Sequence changes in a minibinder against a WYL domain-containing protein

The target was a WYL domain-containing protein from Alphaproteobacteria, possibly just one domain of it.

Target sequence: MLPLELRPLLADNLFHVGRNRPETPAVDLRIMRQAMRDQFKLQLAYRGPAGEETLRVIWPIMLGFVEAKLFVAGWCELREDFRTFRADRIERIKVIEERYPGRRRDLVKRWRTLADEERASASARAGNPRGS

Starting minibinder: SEEELKKLLMEVFDLSEKNASVLHFAIHNSGGKPVLLDADDSEEERVRKLRDFSNNNKNVSDEELKELAKIFKKQGEDIFFQFGGPVFFKEDQ

Backbone model:
């Protein structure tokens, strides 16, 4: 235990230094990844860009690194669509002990097909020369 | 930042600093090419995908790629990488 005469100084120093910690909370990615392997639904407390929190139930299918950011891809029940969620915006996770329908591999294929279709469409718009 | 990306790779995939540096180097040499490591891929398939992802860069050895492939195989997940190039997925708001 620290001597009594040092405690006020140490408390002040720790208080000031404590502001140097990263502000983004880290969710336990091991729990999320296990849910992917087991095909369990996840409830996410998800922080939007304005700081608002929403609850989402998703069927997690894949991790993605895009441009140095980690994303969780999955079917979002609220949106009834595939969405990616920034991992740094996931404040809390809860495993819902309910397996989502279908096979995760088939959902990954559907996600890839939709992404490839958008890529092809964007390329056609960008690469089409005028006047021909 | 690059330091943040490497730290994140180490944390997410339980990589040593050495293995994370190898993956980080492959990412920078990918030319924006995506790669999907399938949960059911064999170790050999993962090596082939990672070698292609790195554009067969000579500064990445087969031994280094085999180490990464073994780690990813043990984790058994579908993992997507794309650095550069257009990104076509719906980010939730």
């Amino acid at each position: 235990m620290l001597p009594l005469e040092l405690r006020p100084l140490l408390a002040d120093n720790l208080f000031h230094v404590g502001r140097n910690r990263p502000e983004t909370p880290a969710v336990d990615l091991r729990i999320m990844r296990q849910a992917m392997r087991d095909q369990f639904k996840l409830q996410l407390a998800y922080r939007g860009p304005a700081g608002e929190e929403t609850l989402r139930v998703i069927w997690p299918i894949m991790l993605g690194f895009v441009e140095a950011k980690l994303f969780v891809a999955g079917w979002c029940e609220l949106r009834e669509d595939f969405r990616t969620f920034r991992a740094d915006r996931i404040e809390r996770i809860k495993v819902i002990e309910e397996r989502y329908p279908g096979r995760r591999r088939d959902l990954v294929k559907r996600w890839r097909t939709l992404a490839d279709e958008e890529r092809a469409s964007a390329s056609a718009r960008a690469g089409n020369p005028r006047g021909s | 930042s690059e330091e943040e990306l490497k730290k994140l790779l180490m944390e997410v995939f339980d990589l040593s600093e050495k293995n994370a540096s190898v993956l980080h180097f492959a990412i920078h040499n990918s030319g924006g090419k995506p790669v999907l490591l399938d949960a059911d891929d064999s170790e050999e398939e993962r090596v082939r995908k990672l070698r292609d992802f790195s554009n067969n860069n000579k500064n990445v050895s087969d031994e280094e790629l085999k180490e990464l492939a073994k780690i990813f195989k043990k984790q058994g997940e579908d993992i997507f990488f794309q650095f550069g190039g257009p990104v076509f997925f719906k980010e939730d708001q």

The changes in binding described here, like the structures, are a computer model's predictions rather than experimental observations.

Round 1, F83V+F88Y in the binder's C-terminal loop, was predicted to diminish binding. F83 had rested against the target's F65, E67 and A68, whereas the smaller valine only grazed E67. Of the target's E118, R119 and A122, which F88 had covered, tyrosine kept R119. Either loss of packing could have been responsible, and the starting design remained the incumbent.

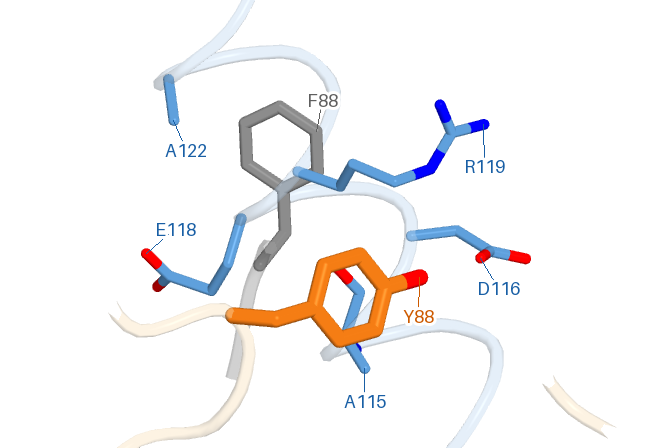
F88Y near target E118, R119 and A122, with the old side chain gray, the new one orange and target residues blue, as in every close-up. Here and below, any dashes link polar atoms that lie close in one sampled model; the discussion ignores those that don't recur across predictions.

Round 2 combined the loop replacements G76R+E77Y+G85N, and predicted binding stayed about level. Tyrosine traded E77's salt bridges to target R33 and R37 for broader packing that included M36 and L63. The new arginine hydrogen-bonded through backbone to target R104 but brought positive charge near R37, while position 85 still only brushed target E67. Gains and losses may have cancelled, and nothing was kept.

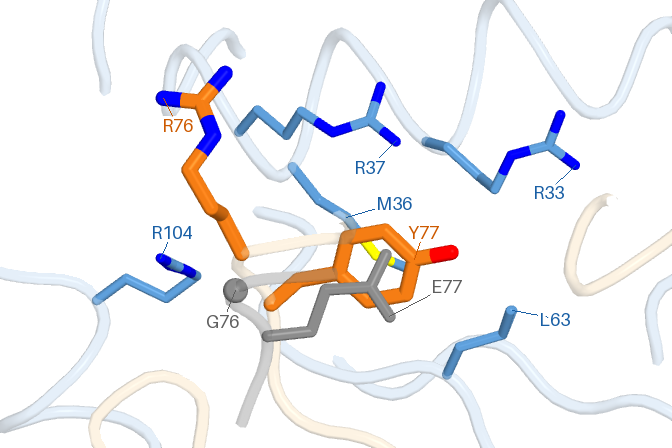
E77Y and G76R with target R33, M36, R37, L63 and R104.

In round 3, L8V+G76L was predicted to diminish binding sharply. L8, in the binder's first helix, had packed against target F65, while G76 had no steady partner. The variant could not be placed reliably on the target, so its contacts offered no explanation.

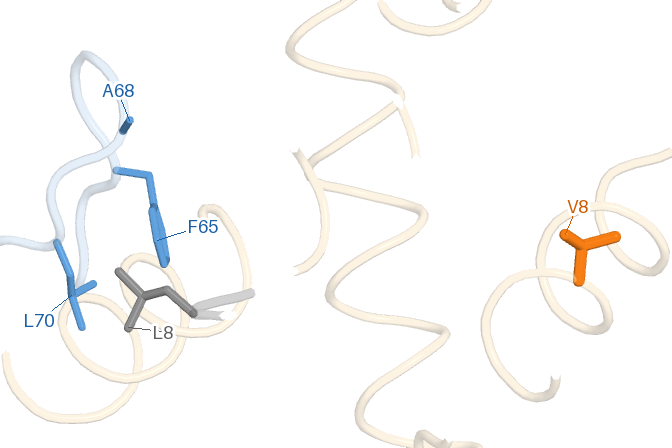
L8V, overlaid on the earlier pose, beside target F65, A68 and L70.

Round 4 tried F83H+F89L, which was predicted to boost binding greatly. Histidine retained only target E67 from F83's partners. Further along the loop, leucine kept target T84 but left V66 and F71 for W111, and binder V87 gained contact with E67. A branched aliphatic side chain may have fitted better against the tryptophan, though the replacements could not be credited separately. This became the incumbent.

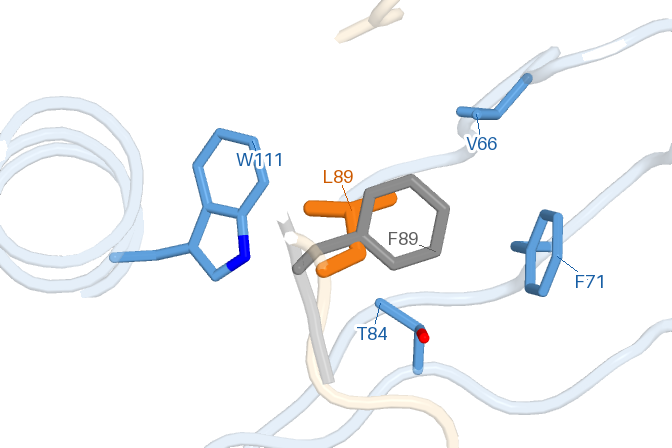
F89L among target V66, F71, T84 and W111.

P34S+D78P, in round 5, made little difference to predicted binding and was dropped. In a binder loop, serine gave up P34's contact with target R119. In the second strand, proline lost D78's salt bridge to target R104 but packed against I61, M62, R104 and V108 and preserved the backbone hydrogen bond to L63. That packing perhaps compensated for the missing charge.

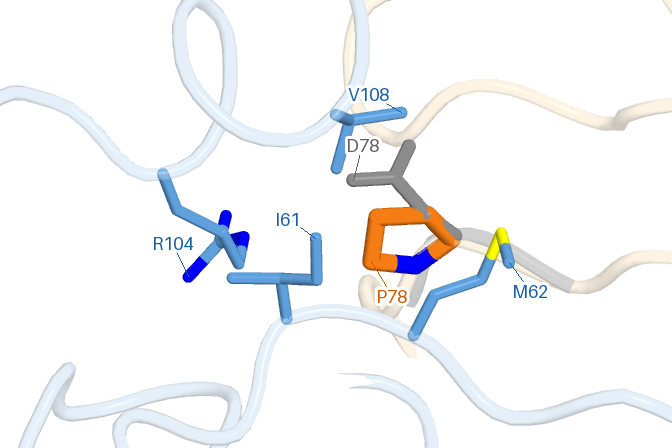
D78P against target I61, M62, R104 and V108.

Round 6 brought P86F+F88L and a large predicted drop in binding. The new phenylalanine reached target R119 from a loop position that had lacked a steady partner, while leucine largely lost F88's packing on E118 and R119. The pose shifted, and binder H83 and V87 came away from target E67, suggesting that moving the aromatic bulk had unsettled the loop.

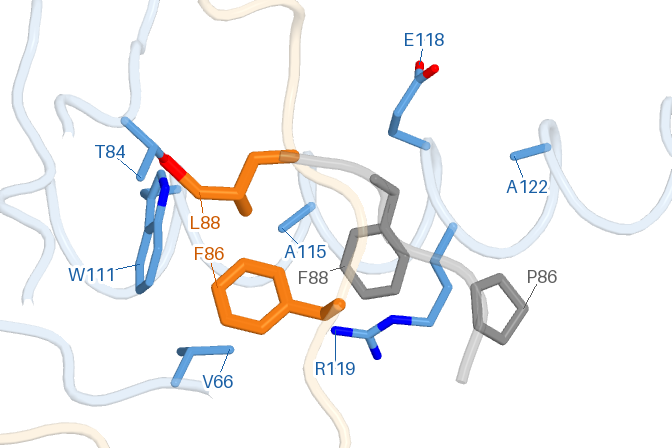
F88L and P86F near target V66, W111, A115, E118 and R119.

With G76K+E91P in round 7, predicted binding was essentially unchanged, and the incumbent stood. Lysine, like glycine, hardly reached target R37 and R104. Near the binder's C-terminus, proline surrendered E91's packing on target F71 and R86 and its salt bridge to R89, gaining a backbone hydrogen bond to R83. That salt bridge therefore seemed dispensable.

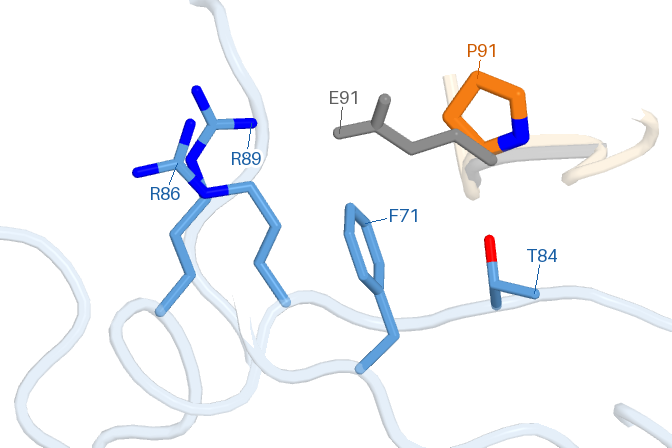
E91P beside target F71, T84, R86 and R89.

Round 8, D38L+F72L+F88P, was predicted to boost binding and supplied a new incumbent. Position 38, in the first strand, stayed peripheral, and position 72, in the fourth helix, had no steady target contact either way. Proline left F88's site on target E118 and R119 and lay lightly against V66 and T84, while binder L89 gained target L114 and A115. A stiffer loop might have seated that leucine better, but proline was not tested alone.

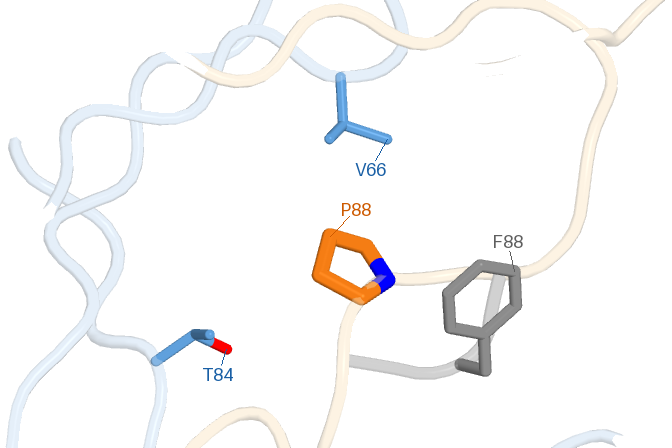
F88P near target V66 and T84, with the old binder overlaid on the new pose.

Round 9's F81L+L89F was predicted to diminish binding. Leucine at 81, in the second strand, still touched target F65, but binder I79 lost that contact. Phenylalanine at 89 kept target F82, W111, L114 and A115, lost E118 and added a backbone hydrogen bond to T84. As in round 4, the design with leucine at 89 fared better, although a second replacement again clouded the comparison.

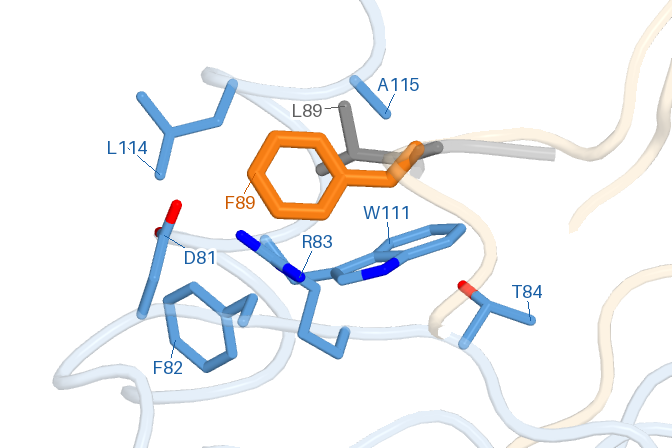
L89F among target F82, T84, W111, L114 and A115.

For E4N+D78F in round 10, predicted binding fell steeply. Asparagine removed a like-charge approach between the first helix and target E23, ordinarily a harmless change. Phenylalanine kept the backbone bond to target L63 but replaced D78's salt bridge to R104 with packing, and binder Q75 lost its hydrogen bonds to target R33 and R37. Since proline had been tolerated at 78, aromatic bulk was a likelier problem than lost charge.

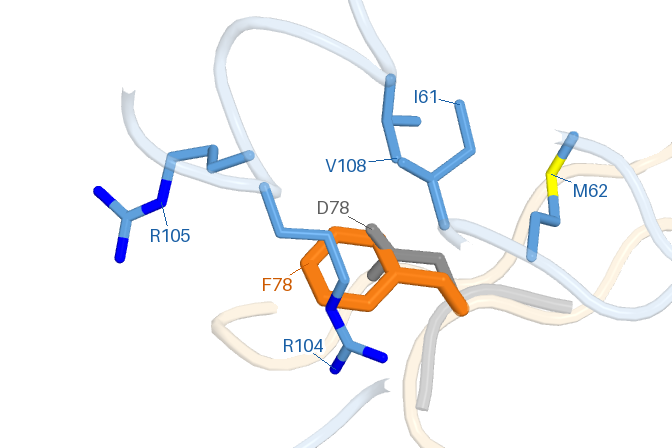
D78F with target I61, M62, R104, R105 and V108.

Round 11, E77S+H83Q, left predicted binding about where it was and was not adopted. Serine abandoned E77's salt bridges to target R33 and R37, echoing round 2's hint that they were optional. Glutamine replaced H83's hydrogen bond to target E67 with one between the backbones, so this loop position remained attached.

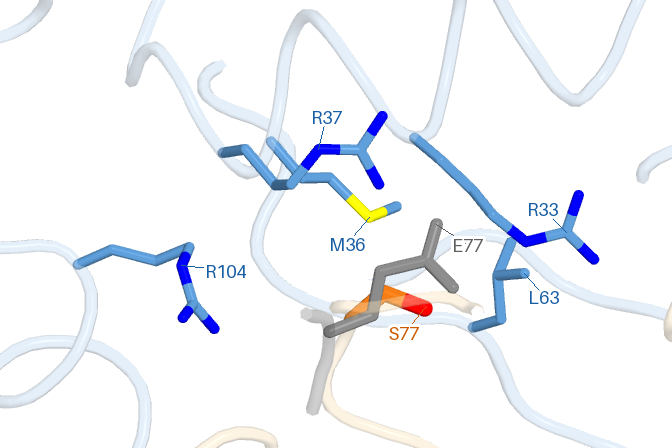
E77S near target R33, M36, R37, L63 and R104.

Round 12 placed L5N+L9F in the first helix, with no clear predicted effect on binding. Asparagine still met target A68, and phenylalanine covered F65 as leucine had. Both side chains apparently fitted, though binder Q82 lost its backbone bond to target E67. The incumbent stayed.

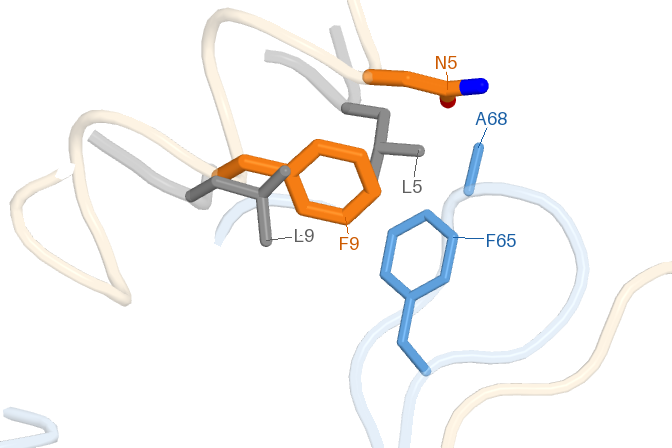
L5N and L9F against target F65 and A68.

In the same helix, round 13's L8E+V12I was predicted to diminish binding. Glutamate lost L8's packing on target F65 and L70, while isoleucine kept V12's contacts and added target L29 and L70. A charge beside this hydrophobic patch was the more plausible cause, and round 3 was also consistent with a preference for leucine at 8.

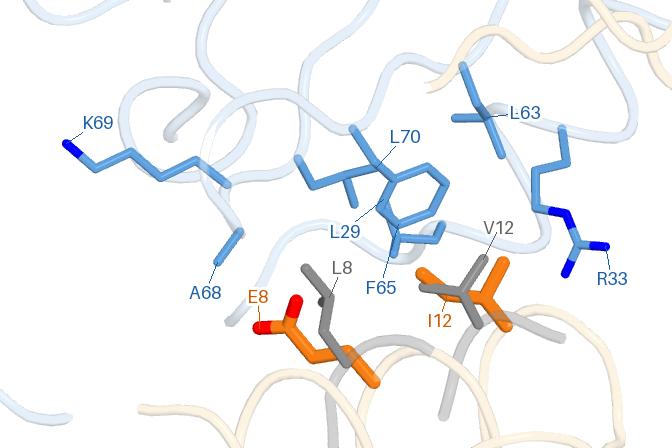
V12I and L8E near target L29, R33, F65 and L70.

Round 14 made the replacements F25T+G76K, which were predicted to boost binding and were carried forward. Position 25, in the second helix, had no steady target contact before or after, and 76 still only skimmed target R37 and R104. Elsewhere, binder Q82 and V87 gained target V66, while binder K90 lost R83 and T84. These contacts did not readily explain the gain, and G76K had also appeared in the neutral round 7.

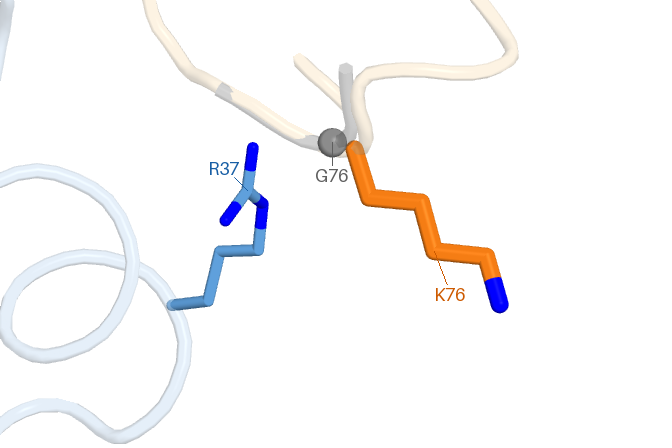
G76K beside target R37.

Round 15, E11A+F81P+Q93L, was predicted to diminish binding severely, and no trustworthy pose emerged. E11, in the first helix, had lacked a steady partner, and terminal Q93 had only grazed target P49 and E52. F81 had packed on target F65 from between binder F80 and Q82, both backbone-bonded to the target. Proline could have distorted that strand, though this remained conjecture.

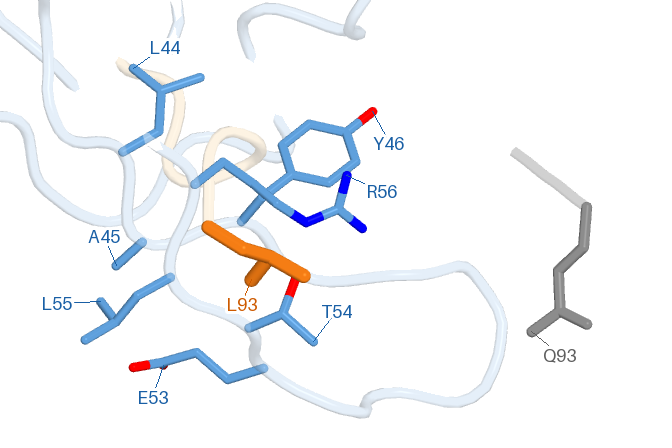
Q93L, overlaid on the earlier pose, near target Y46, E53, T54 and R56.

In round 16, E11L+L38E+V87P produced no appreciable change in predicted binding and was set aside. Position 11 stayed off the interface, glutamate at 38 formed a salt bridge with target R112, and proline kept V87's loop contacts with target F71 and T84 but lost V66. Binder F80 also lost V66, which may have offset the new charge pair.

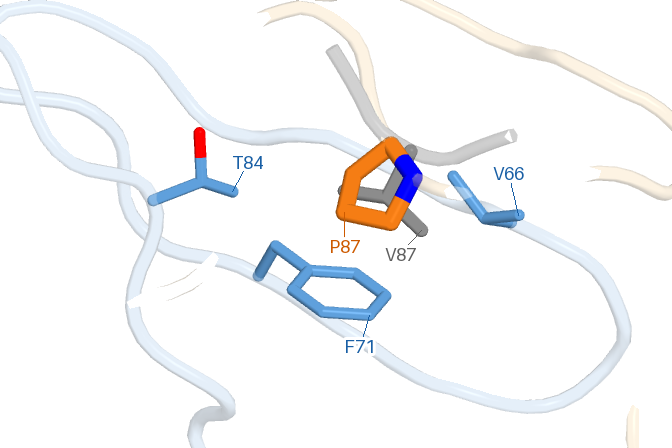
V87P with target V66, F71 and T84.

The best design was the round 14 incumbent, carrying F25T+D38L+F72L+G76K+F83H+F88P+F89L, and it was predicted to bind far better than the start.

Final sequence: SEEELKKLLMEVFDLSEKNASVLHTAIHNSGGKPVLLLADDSEEERVRKLRDFSNNNKNVSDEELKELAKILKKQKEDIFFQHGGPVPLKEDQ

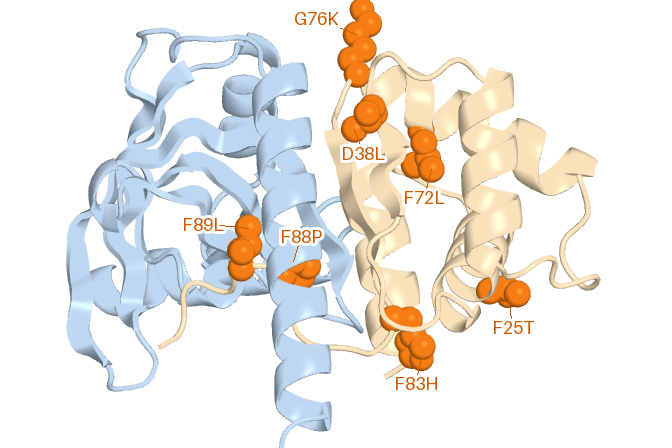
The final complex, with the target pale blue, the binder pale orange and side chains that differ from the start as orange spheres.

Overall, the predictions favored a binder whose backbone at 78, 80 and 82 paired with target L63, F65 and E67, with aromatic F80 reaching M62, V66 and W111. They favored hydrophobic cover for target F65 from binder positions 8, 9, 12, 13, 79 and 81, particularly leucine at 8. In the C-terminal loop, the preferred combination was polar histidine or glutamine at 83 beside target E67, proline at 88, and leucine at 89 against target W111, L114 and A115.

Acidic binder residues at 40, 77, 78 and 91 complemented the target's arginines, although the last three could each be replaced at little predicted cost. The replacements to avoid, all judged in combination with others, were valine or glutamate at 8, phenylalanine at 78, proline at 81, and phenylalanine at 86 paired with leucine at 88.